User: The target is an SDR family NAD(P)-dependent oxidoreductase from Pseudomonadota.
Target sequence: MEANKIIITGGANRIGAAIAKKLSGSGVEIVIHYNKSKSNAEKLKKELSRNSTKVYLVKGDLSKELDLKKIVKFCKRKLKYFDCLINNASLFENDKLENFTTDSWGKHLRTNLRAPAYLSKEFAKNIKSRNNNIINIIDQRVFKLTPLFFSYTISKTGLYTLTKTSAISLAPKNKSKWDCSRTNAKK
Starting binder: MLTPEQRAALKTAEQVAEALEELAEEVEKEAENDPELKEALEEHPIEIEGRPIFRGPVFALTRPDGLI

Predicted complex (target, then binder):
Amino acid sequence: MEANKIIITGGANRIGAAIAKKLSGSGVEIVIHYNKSKSNAEKLKKELSRNSTKVYLVKGDLSKELDLKKIVKFCKRKLKYFDCLINNASLFENDKLENFTTDSWGKHLRTNLRAPAYLSKEFAKNIKSRNNNIINIIDQRVFKLTPLFFSYTISKTGLYTLTKTSAISLAPKNKSKWDCSRTNAKK
Amino acid sequence: MLTPEQRAALKTAEQVAEALEELAEEVEKEAENDPELKEALEEHPIEIEGRPIFRGPVFALTRPDGLI
Repeated sequence: MEANKIIITGGANRIGAAIAKKLSGSGVEIVIHYNKSKSNAEKLKKELSRNSTKVYLVKGDLSKELDLKKIVKFCKRKLKYFDCLINNASLFENDKLENFTTDSWGKHLRTNLRAPAYLSKEFAKNIKSRNNNIINIIDQRVFKLTPLFFSYTISKTGLYTLTKTSAISLAPKNKSKWDCSRTNAKK
Repeated sequence: MLTPEQRAALKTAEQVAEALEELAEEVEKEAENDPELKEALEEHPIEIEGRPIFRGPVFALTRPDGLI
């Protein structure tokens, strides 16, 4: 296993926990971010520690800039450098074009889009040249649009574009054929 | 030929894809006894798409309405 300095946002939710368990093991250190799910985060920490994973918990609301700064400081102190960032935390609330509020719109964009952007920027400053990934958990709704989940869907569409833009920005120069081409994964 | 860094990044992305595939299988089994989940999965099938490019793989996961 190559990645051993891992950050997972929303790591106590079902998706985050499944990822954390798969990547866990001796020599692996994982920062699990959570907002409201403290008991689930503590339970996951206990479980992962049984297989010699070092687990650190950090609380924060990703819609708040000060919390993002505190989370980054925490990760730098505990991990020193970063191998893998998993932007998994997500606000998921229904609204429509006809009834969205600026508060809900703002929270979706800050949580689902700005936080991954900020964390990706800080991640890139703290990697070694070996074994690094930014993995963004998107939603198939980005490709199969409906009138439901208006703010959410737009935030995830932004995250999809962010993923592509980040890959371009972080790609090695001087190799025009090396890029962020898509490949299909089996369902 | 992939560099050691590219190969390591690819392996990590593959592990994440495996975790999501396993979770999708669990949800599909749960749907056998949950009509709301079954209907949601028929409308929004779980699809996992990964792009194993170092420094930024893309994963798209269909969310059945609040069930994953």

Expert: All structures and outcomes here are computed predictions, and no binding has been measured.

User: Is the K11->M/L67->T mutant predicted to bind worse than the starting baseline?

Expert: Yes, it is predicted to bind far worse, and no reliable placement on the target emerges. Neither the binder's helical K11 nor its loop residue L67 has a steady target contact beforehand, so contacts do not explain the drop.

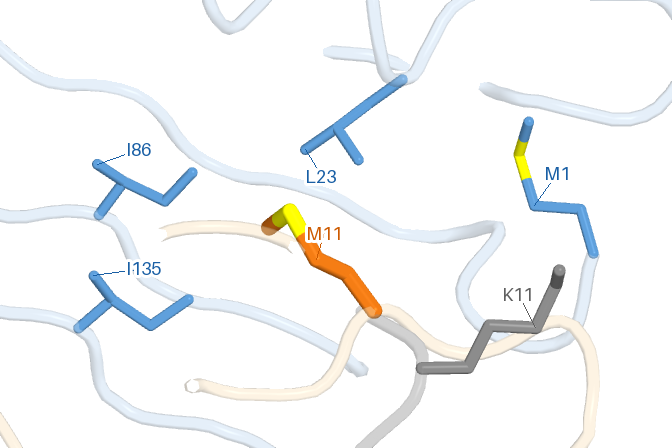
K11->M, overlaid on the earlier pose near target M1, L23, I86 and I135, with the old side chain gray, the new one orange and target residues blue. These views use one predicted model apiece and draw its polar contacts as dashes; only those that persist from model to model count as bonds in the text.

User: How would A19->E/R63->Q fare?

Expert: Likely far worse, again without a trustworthy pose. In the baseline, the binder's helical A19 rests against target K22, and its strand residue R63 grazes target F92. Glutamate may crowd a spot suited to alanine, or the lost positive charge may matter.

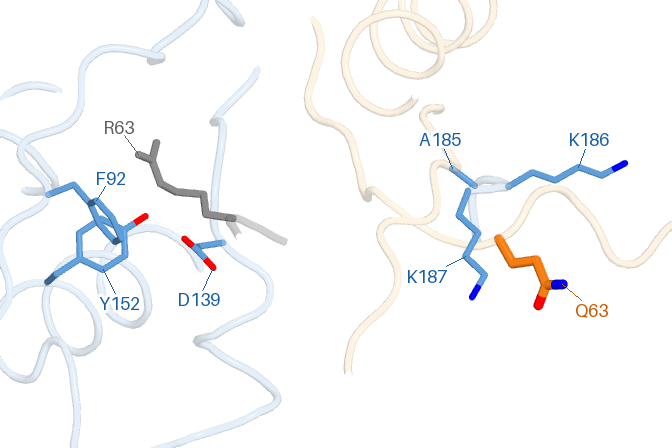
R63->Q, overlaid on the earlier pose near target F92, D139 and Y152.

User: True or false: E18->V/E49->S changes predicted binding very little.

Expert: True. The pose shifts, the binder's helix gives up the salt bridge from E18 to target K22, and position 49 on its first strand loses faint contacts with target F143, T183 and A185. Neither glutamate seems essential here, and the baseline stays.

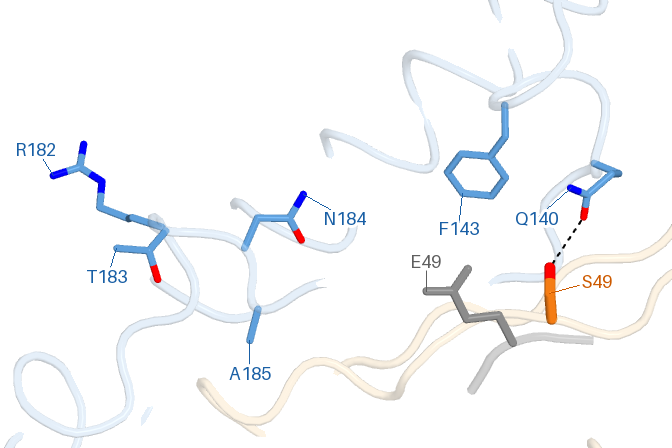
E49->S, with target Q140, F143, T183 and A185.

User: Does H44->E/F59->Y/R63->K outperform the baseline?

Expert: No, they are predicted to perform alike. In a shifted pose, binder Y59 pairs its backbone with target I134 and N136, where F59 paired with I138. Binder K63 now pairs with I138 and forms a salt bridge to target D139. Binder E44 gains a backbone hydrogen bond to target K144, but binder E47 loses its salt bridge there. The changes may cancel, and none is kept.

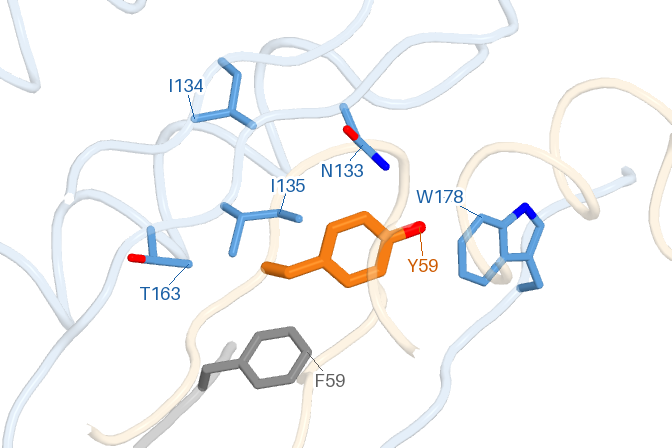
F59->Y, with the old binder overlaid on the new pose beside target N133, I134 and I135.

User: Does L23->A/L61->E help or hurt?

Expert: It hurts in the prediction. Both binder leucines, one in the helix and one in the second strand, lie against target I15. As the pose shifts, A23 keeps only target R14, and E61 has no steady partner. Binder L20 reaches I15 instead, but shrinking one leucine and charging the other probably suits this hydrophobic patch poorly.

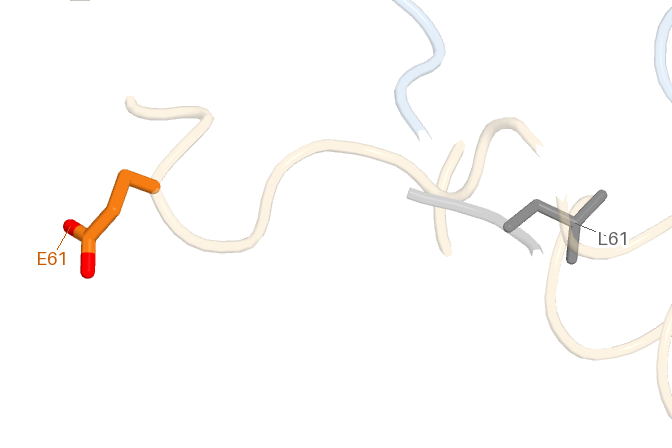
L61->E, with the old binder overlaid on the new pose and no target residue near enough to draw.

User: Is weaker binding expected from R51->E/I53->R?

Expert: No, the prediction is about the same, so the baseline stands. Binder position 51 trades packing against target S181 for a glancing contact with N184, and loop position 53 loses a faint one with target W178. Such light contacts probably contribute little.

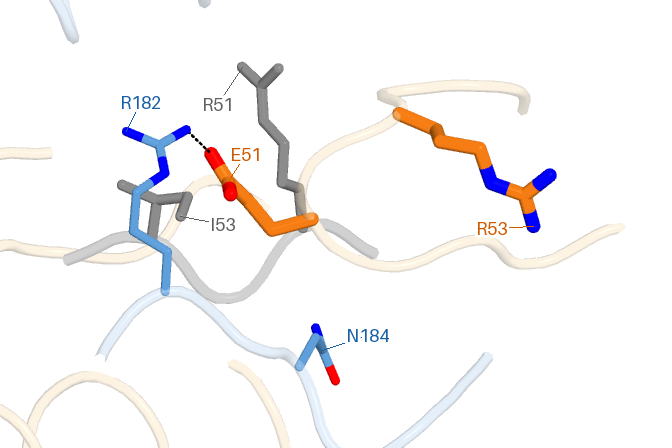
R51->E/I53->R, with the old binder overlaid on the new pose near target R182 and N184.

User: Were the binder to carry G50->A/I53->T/F54->A, how would it fare?

Expert: Likely better, and this mutant becomes the baseline. Binder position 50 loses its backbone hydrogen bond to target T183. In the loop, T53 leaves target W178 to brush T163, K164 and A167, while A54 sits against A167 where F54 met P172. Binder E49 also gains a hydrogen bond to target Q140, and binder R51 packs against F143. Smaller loop side chains may fit this target helix more easily, though no single substitution can take the credit.

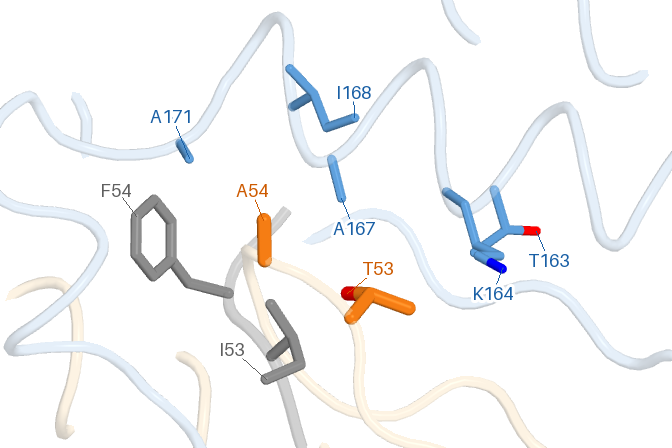
I53->T/F54->A, with the old binder overlaid on the new pose beside target T163, K164 and A167.

User: True or false: E18->Q/E47->Y makes little difference.

Expert: False; predicted binding deteriorates. Binder Q18 still touches target K22 but cannot form a salt bridge. On the first strand, Y47 loses the bridge to target K144 and only skims Q140. The pose moves, undoing the recently gained contacts of binder E49, R51 and A54. Since valine at 18 was tolerated earlier, position 47 is the likelier cause.

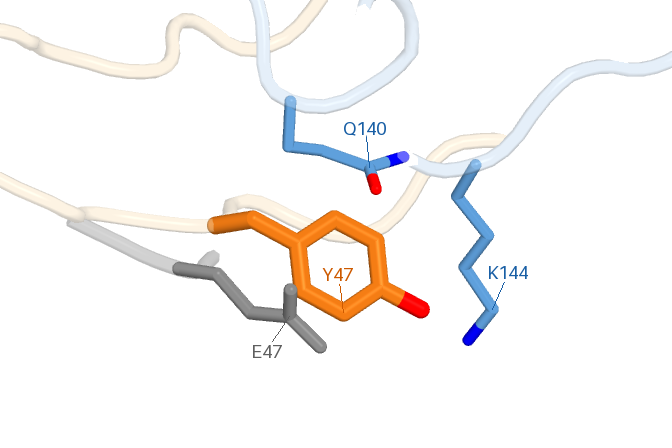
E47->Y, with target Q140 and K144.

User: Does R55->K/P57->M beat the baseline?

Expert: Yes, by a large predicted margin, and it becomes the new baseline. Binder R55 hydrogen-bonded to target N132 and lay against A167, L170 and W178, while P57 had no steady contact. In the shifted pose, K55 packs against target I127 and pairs backbone to backbone with N132, and M57 pairs with N132 and I134. Proline has no backbone NH to donate, so replacing it plausibly lets the binder's second strand zip further along the target's strand. The lysine may contribute too.

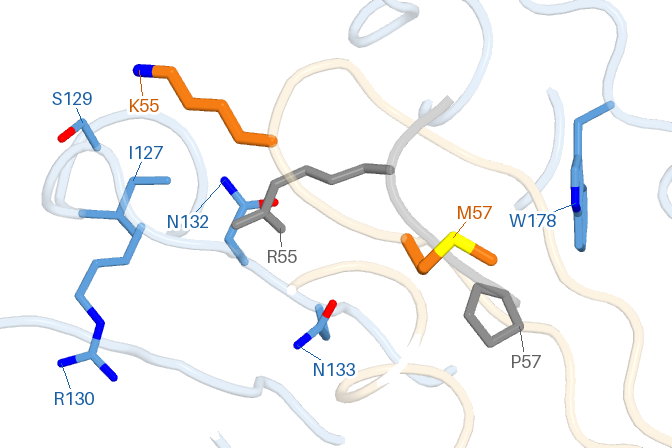
R55->K/P57->M, with the old binder overlaid on the new pose near target I127, N132, N133 and W178.

User: Does L2->P/E22->I help or hurt?

Expert: Neither, by prediction, so it is not carried forward. Near the binder's N-terminus, previously unengaged position 2 now packs against target W178, as does binder L10. Helical position 22 loses its salt bridge to target K22. The new packing may offset that loss, or both may be minor.

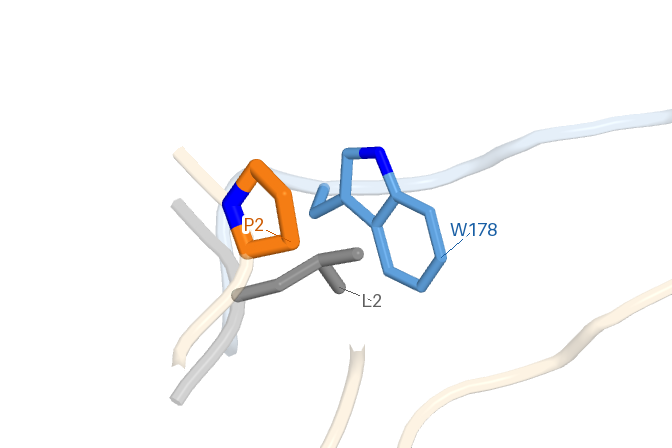
L2->P, with target W178.

User: Is E26->R/N33->D/R63->M expected to bind worse than the baseline?

Expert: Yes, the prediction is worse. In this baseline, binder R63 forms a salt bridge with target D139, hydrogen-bonds to Y152 and packs against I15 and I137. With the pose shifted, M63 keeps only the I15 contact and the backbone pairing to target I138 and Q140. Binder position 26 merely swaps a light touch on target R14 for one on A18, and 33 stays unengaged. Lysine at 63 was tolerated while both neutral replacements appear in poorer mutants, which suggests that positive charge matters there.

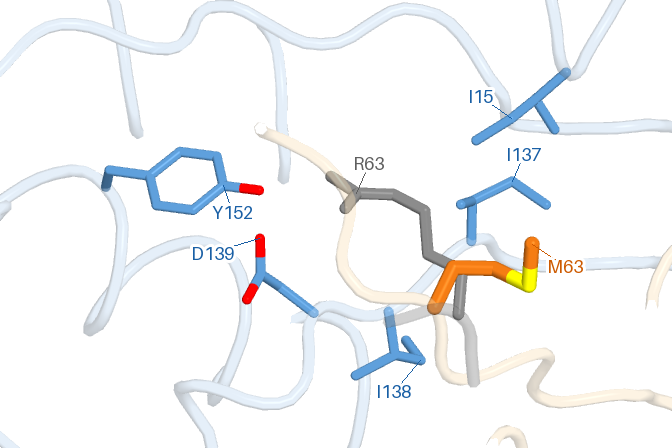
R63->M, with target I15, I137, D139 and Y152.

User: How would the binder fare with E30->D/R51->L?

Expert: Likely on par with the baseline, which stays. The shorter binder D30 loses the salt bridge to target R14. Binder L51 keeps the arginine's packing against target K164 and A167, adds T163 and removes a positive charge beside K164, which now forms a salt bridge with binder E49. That relief may balance the lost bridge.

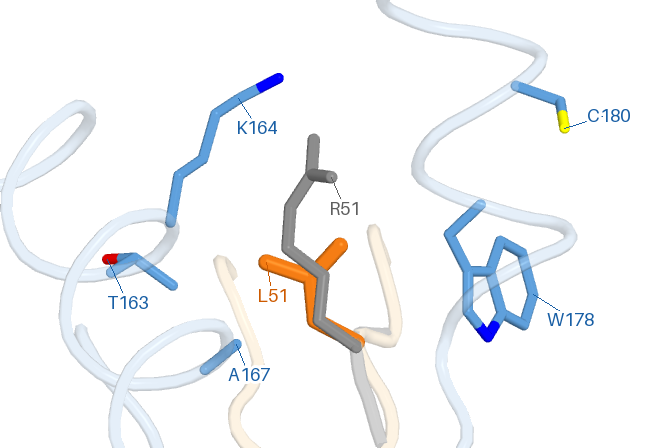
R51->L, with target T163, K164 and A167.

User: True or false: V16->I/E18->D leaves modelled binding much as it is.

Expert: True, according to the prediction, and the baseline is unchanged. On the binder's helix, I16 keeps valine's contacts with target I19 and L23 and also reaches I86 and I135, while D18 loses the salt bridge to target K22. The hydrophobic patch seems to have room for isoleucine, without any net gain in this pairing.

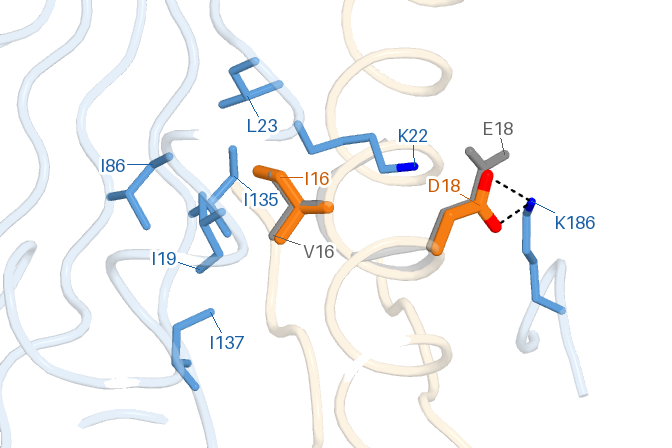
V16->I/E18->D, with target I19, K22, L23, I86 and I135.

User: Does L23->M/E49->N/L61->A outperform the baseline?

Expert: No, it is predicted to underperform badly. Binder L61 packs against target I135 and I137 and pairs its backbone with N136 and I138. In the shifted pose, A61 loses this and only grazes target I138, D139 and Q140. Binder N49 loses the hydrogen bond to target Y160, and binder M23 keeps target R14 and I15 but not A18. Leucine 61 probably anchors the strand, although both mutants that replace it also change position 23.

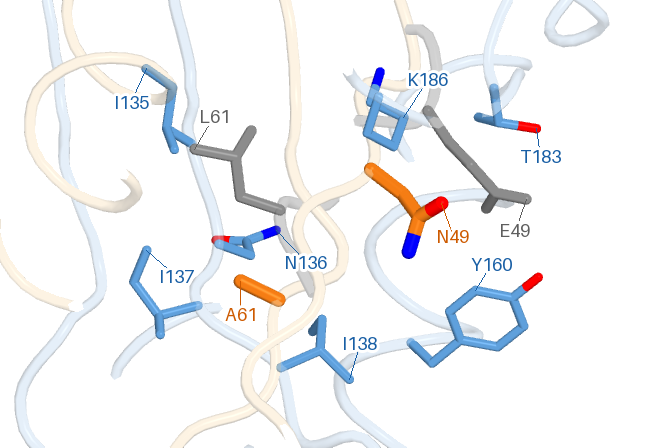
E49->N/L61->A, with target I135, N136, I137, I138, Y160 and K186.

User: Does A8->M/E43->W/A60->S help or hurt?

Expert: It is expected to hurt. Binder M8 adds target E2 to its contact with M1, and W43 loses a faint touch on target K144. Binder S60 keeps alanine's contacts with target Y160 and T163 and adds I138, while binder Q15 and L23 lose some packing. A hydroxyl may be unwelcome in that snug site, but the contacts give no clear explanation.

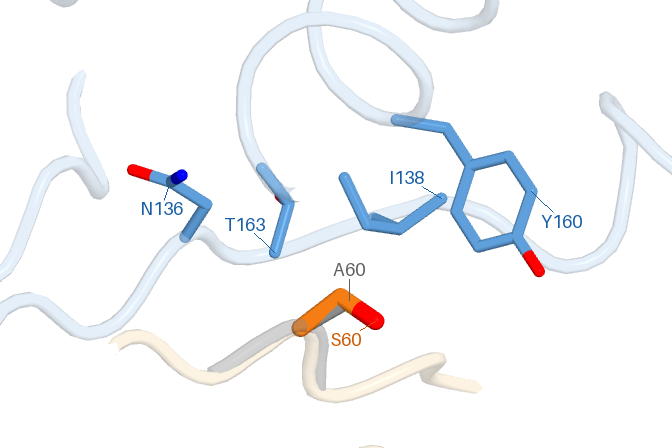
A60->S, with target N136, I138, Y160 and T163.

User: Is R51->E/G56->T predicted to bind worse than the baseline?

Expert: Yes, it is predicted to be worse. Binder E51 turns the like-charge approach to target K164 into a salt bridge and hydrogen-bonds to Y160. Where loop residue G56 hardly met target N132, T56 hydrogen-bonds to the backbone of T163 and packs against S166 and A167. However, the pose shifts, and binder A8, V16 and H44 lose packing. Other mutants tolerate changes at 51, so the loop may need glycine's flexibility at 56.

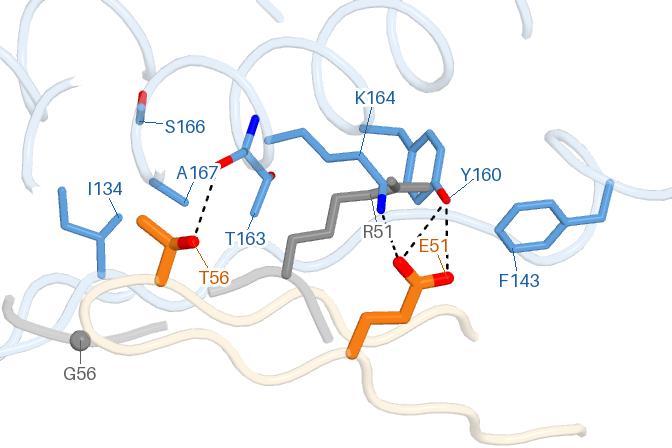
R51->E/G56->T, with the old binder overlaid on the new pose near target Y160, T163, K164, S166 and A167.

User: How would E42->D/V58->A/A60->L compare with the baseline?

Expert: Likely worse. Binder position 42 is unengaged either way. On the second strand, A58 keeps target T163 but loses valine's contacts with I134 and A167, and L60 trades T163 for I138 while keeping Y160. Binder E49 lets go of target Y160, and M57 loses its backbone bond to N132. A gap at 58 and extra bulk at 60 may unseat the strand.

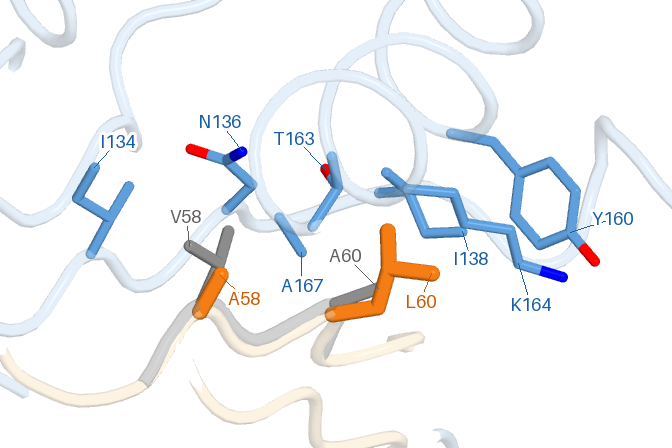
V58->A/A60->L, with target I134, I138, Y160, T163 and A167.

User: Which design comes out best, and what does this target want?

Expert: The best carries G50->A/I53->T/F54->A/R55->K/P57->M. It has a confidently modelled interface and is predicted to bind far better than the start.
Final binder: MLTPEQRAALKTAEQVAEALEELAEEVEKEAENDPELKEALEEHPIEIEARPTAKGMVFALTRPDGLI

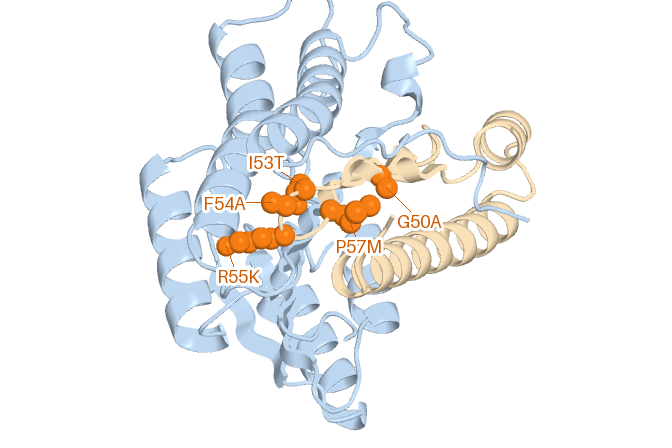
The final complex, with the target pale blue, the binder pale orange and side chains that differ from the start as orange spheres.

The predictions favor a binder that extends the target's sheet, with binder residues 55 to 63 pairing along target N132 to Q140. That appears to call for small residues at 53 and 54, glycine at 56 and a backbone NH at 57. Along the strand, they favor valine at 58 against target I134, T163 and A167, an aromatic at 59 over I135, alanine at 60 beside Y160, leucine at 61 on I135 and I137, and a positive side chain at 63 for D139.

On the binder's helix, they favor valine or isoleucine at 16, alanine at 19 and leucine at 23, facing the target helix from R14 to L23. The salt bridges from binder positions 18, 22 and 30 look individually dispensable.

Since the substitutions all come in groups, each preference is an inference. The predictions argue against proline at 57, a small or charged residue at 61, a neutral one at 63, and shrinking 58 while enlarging 60.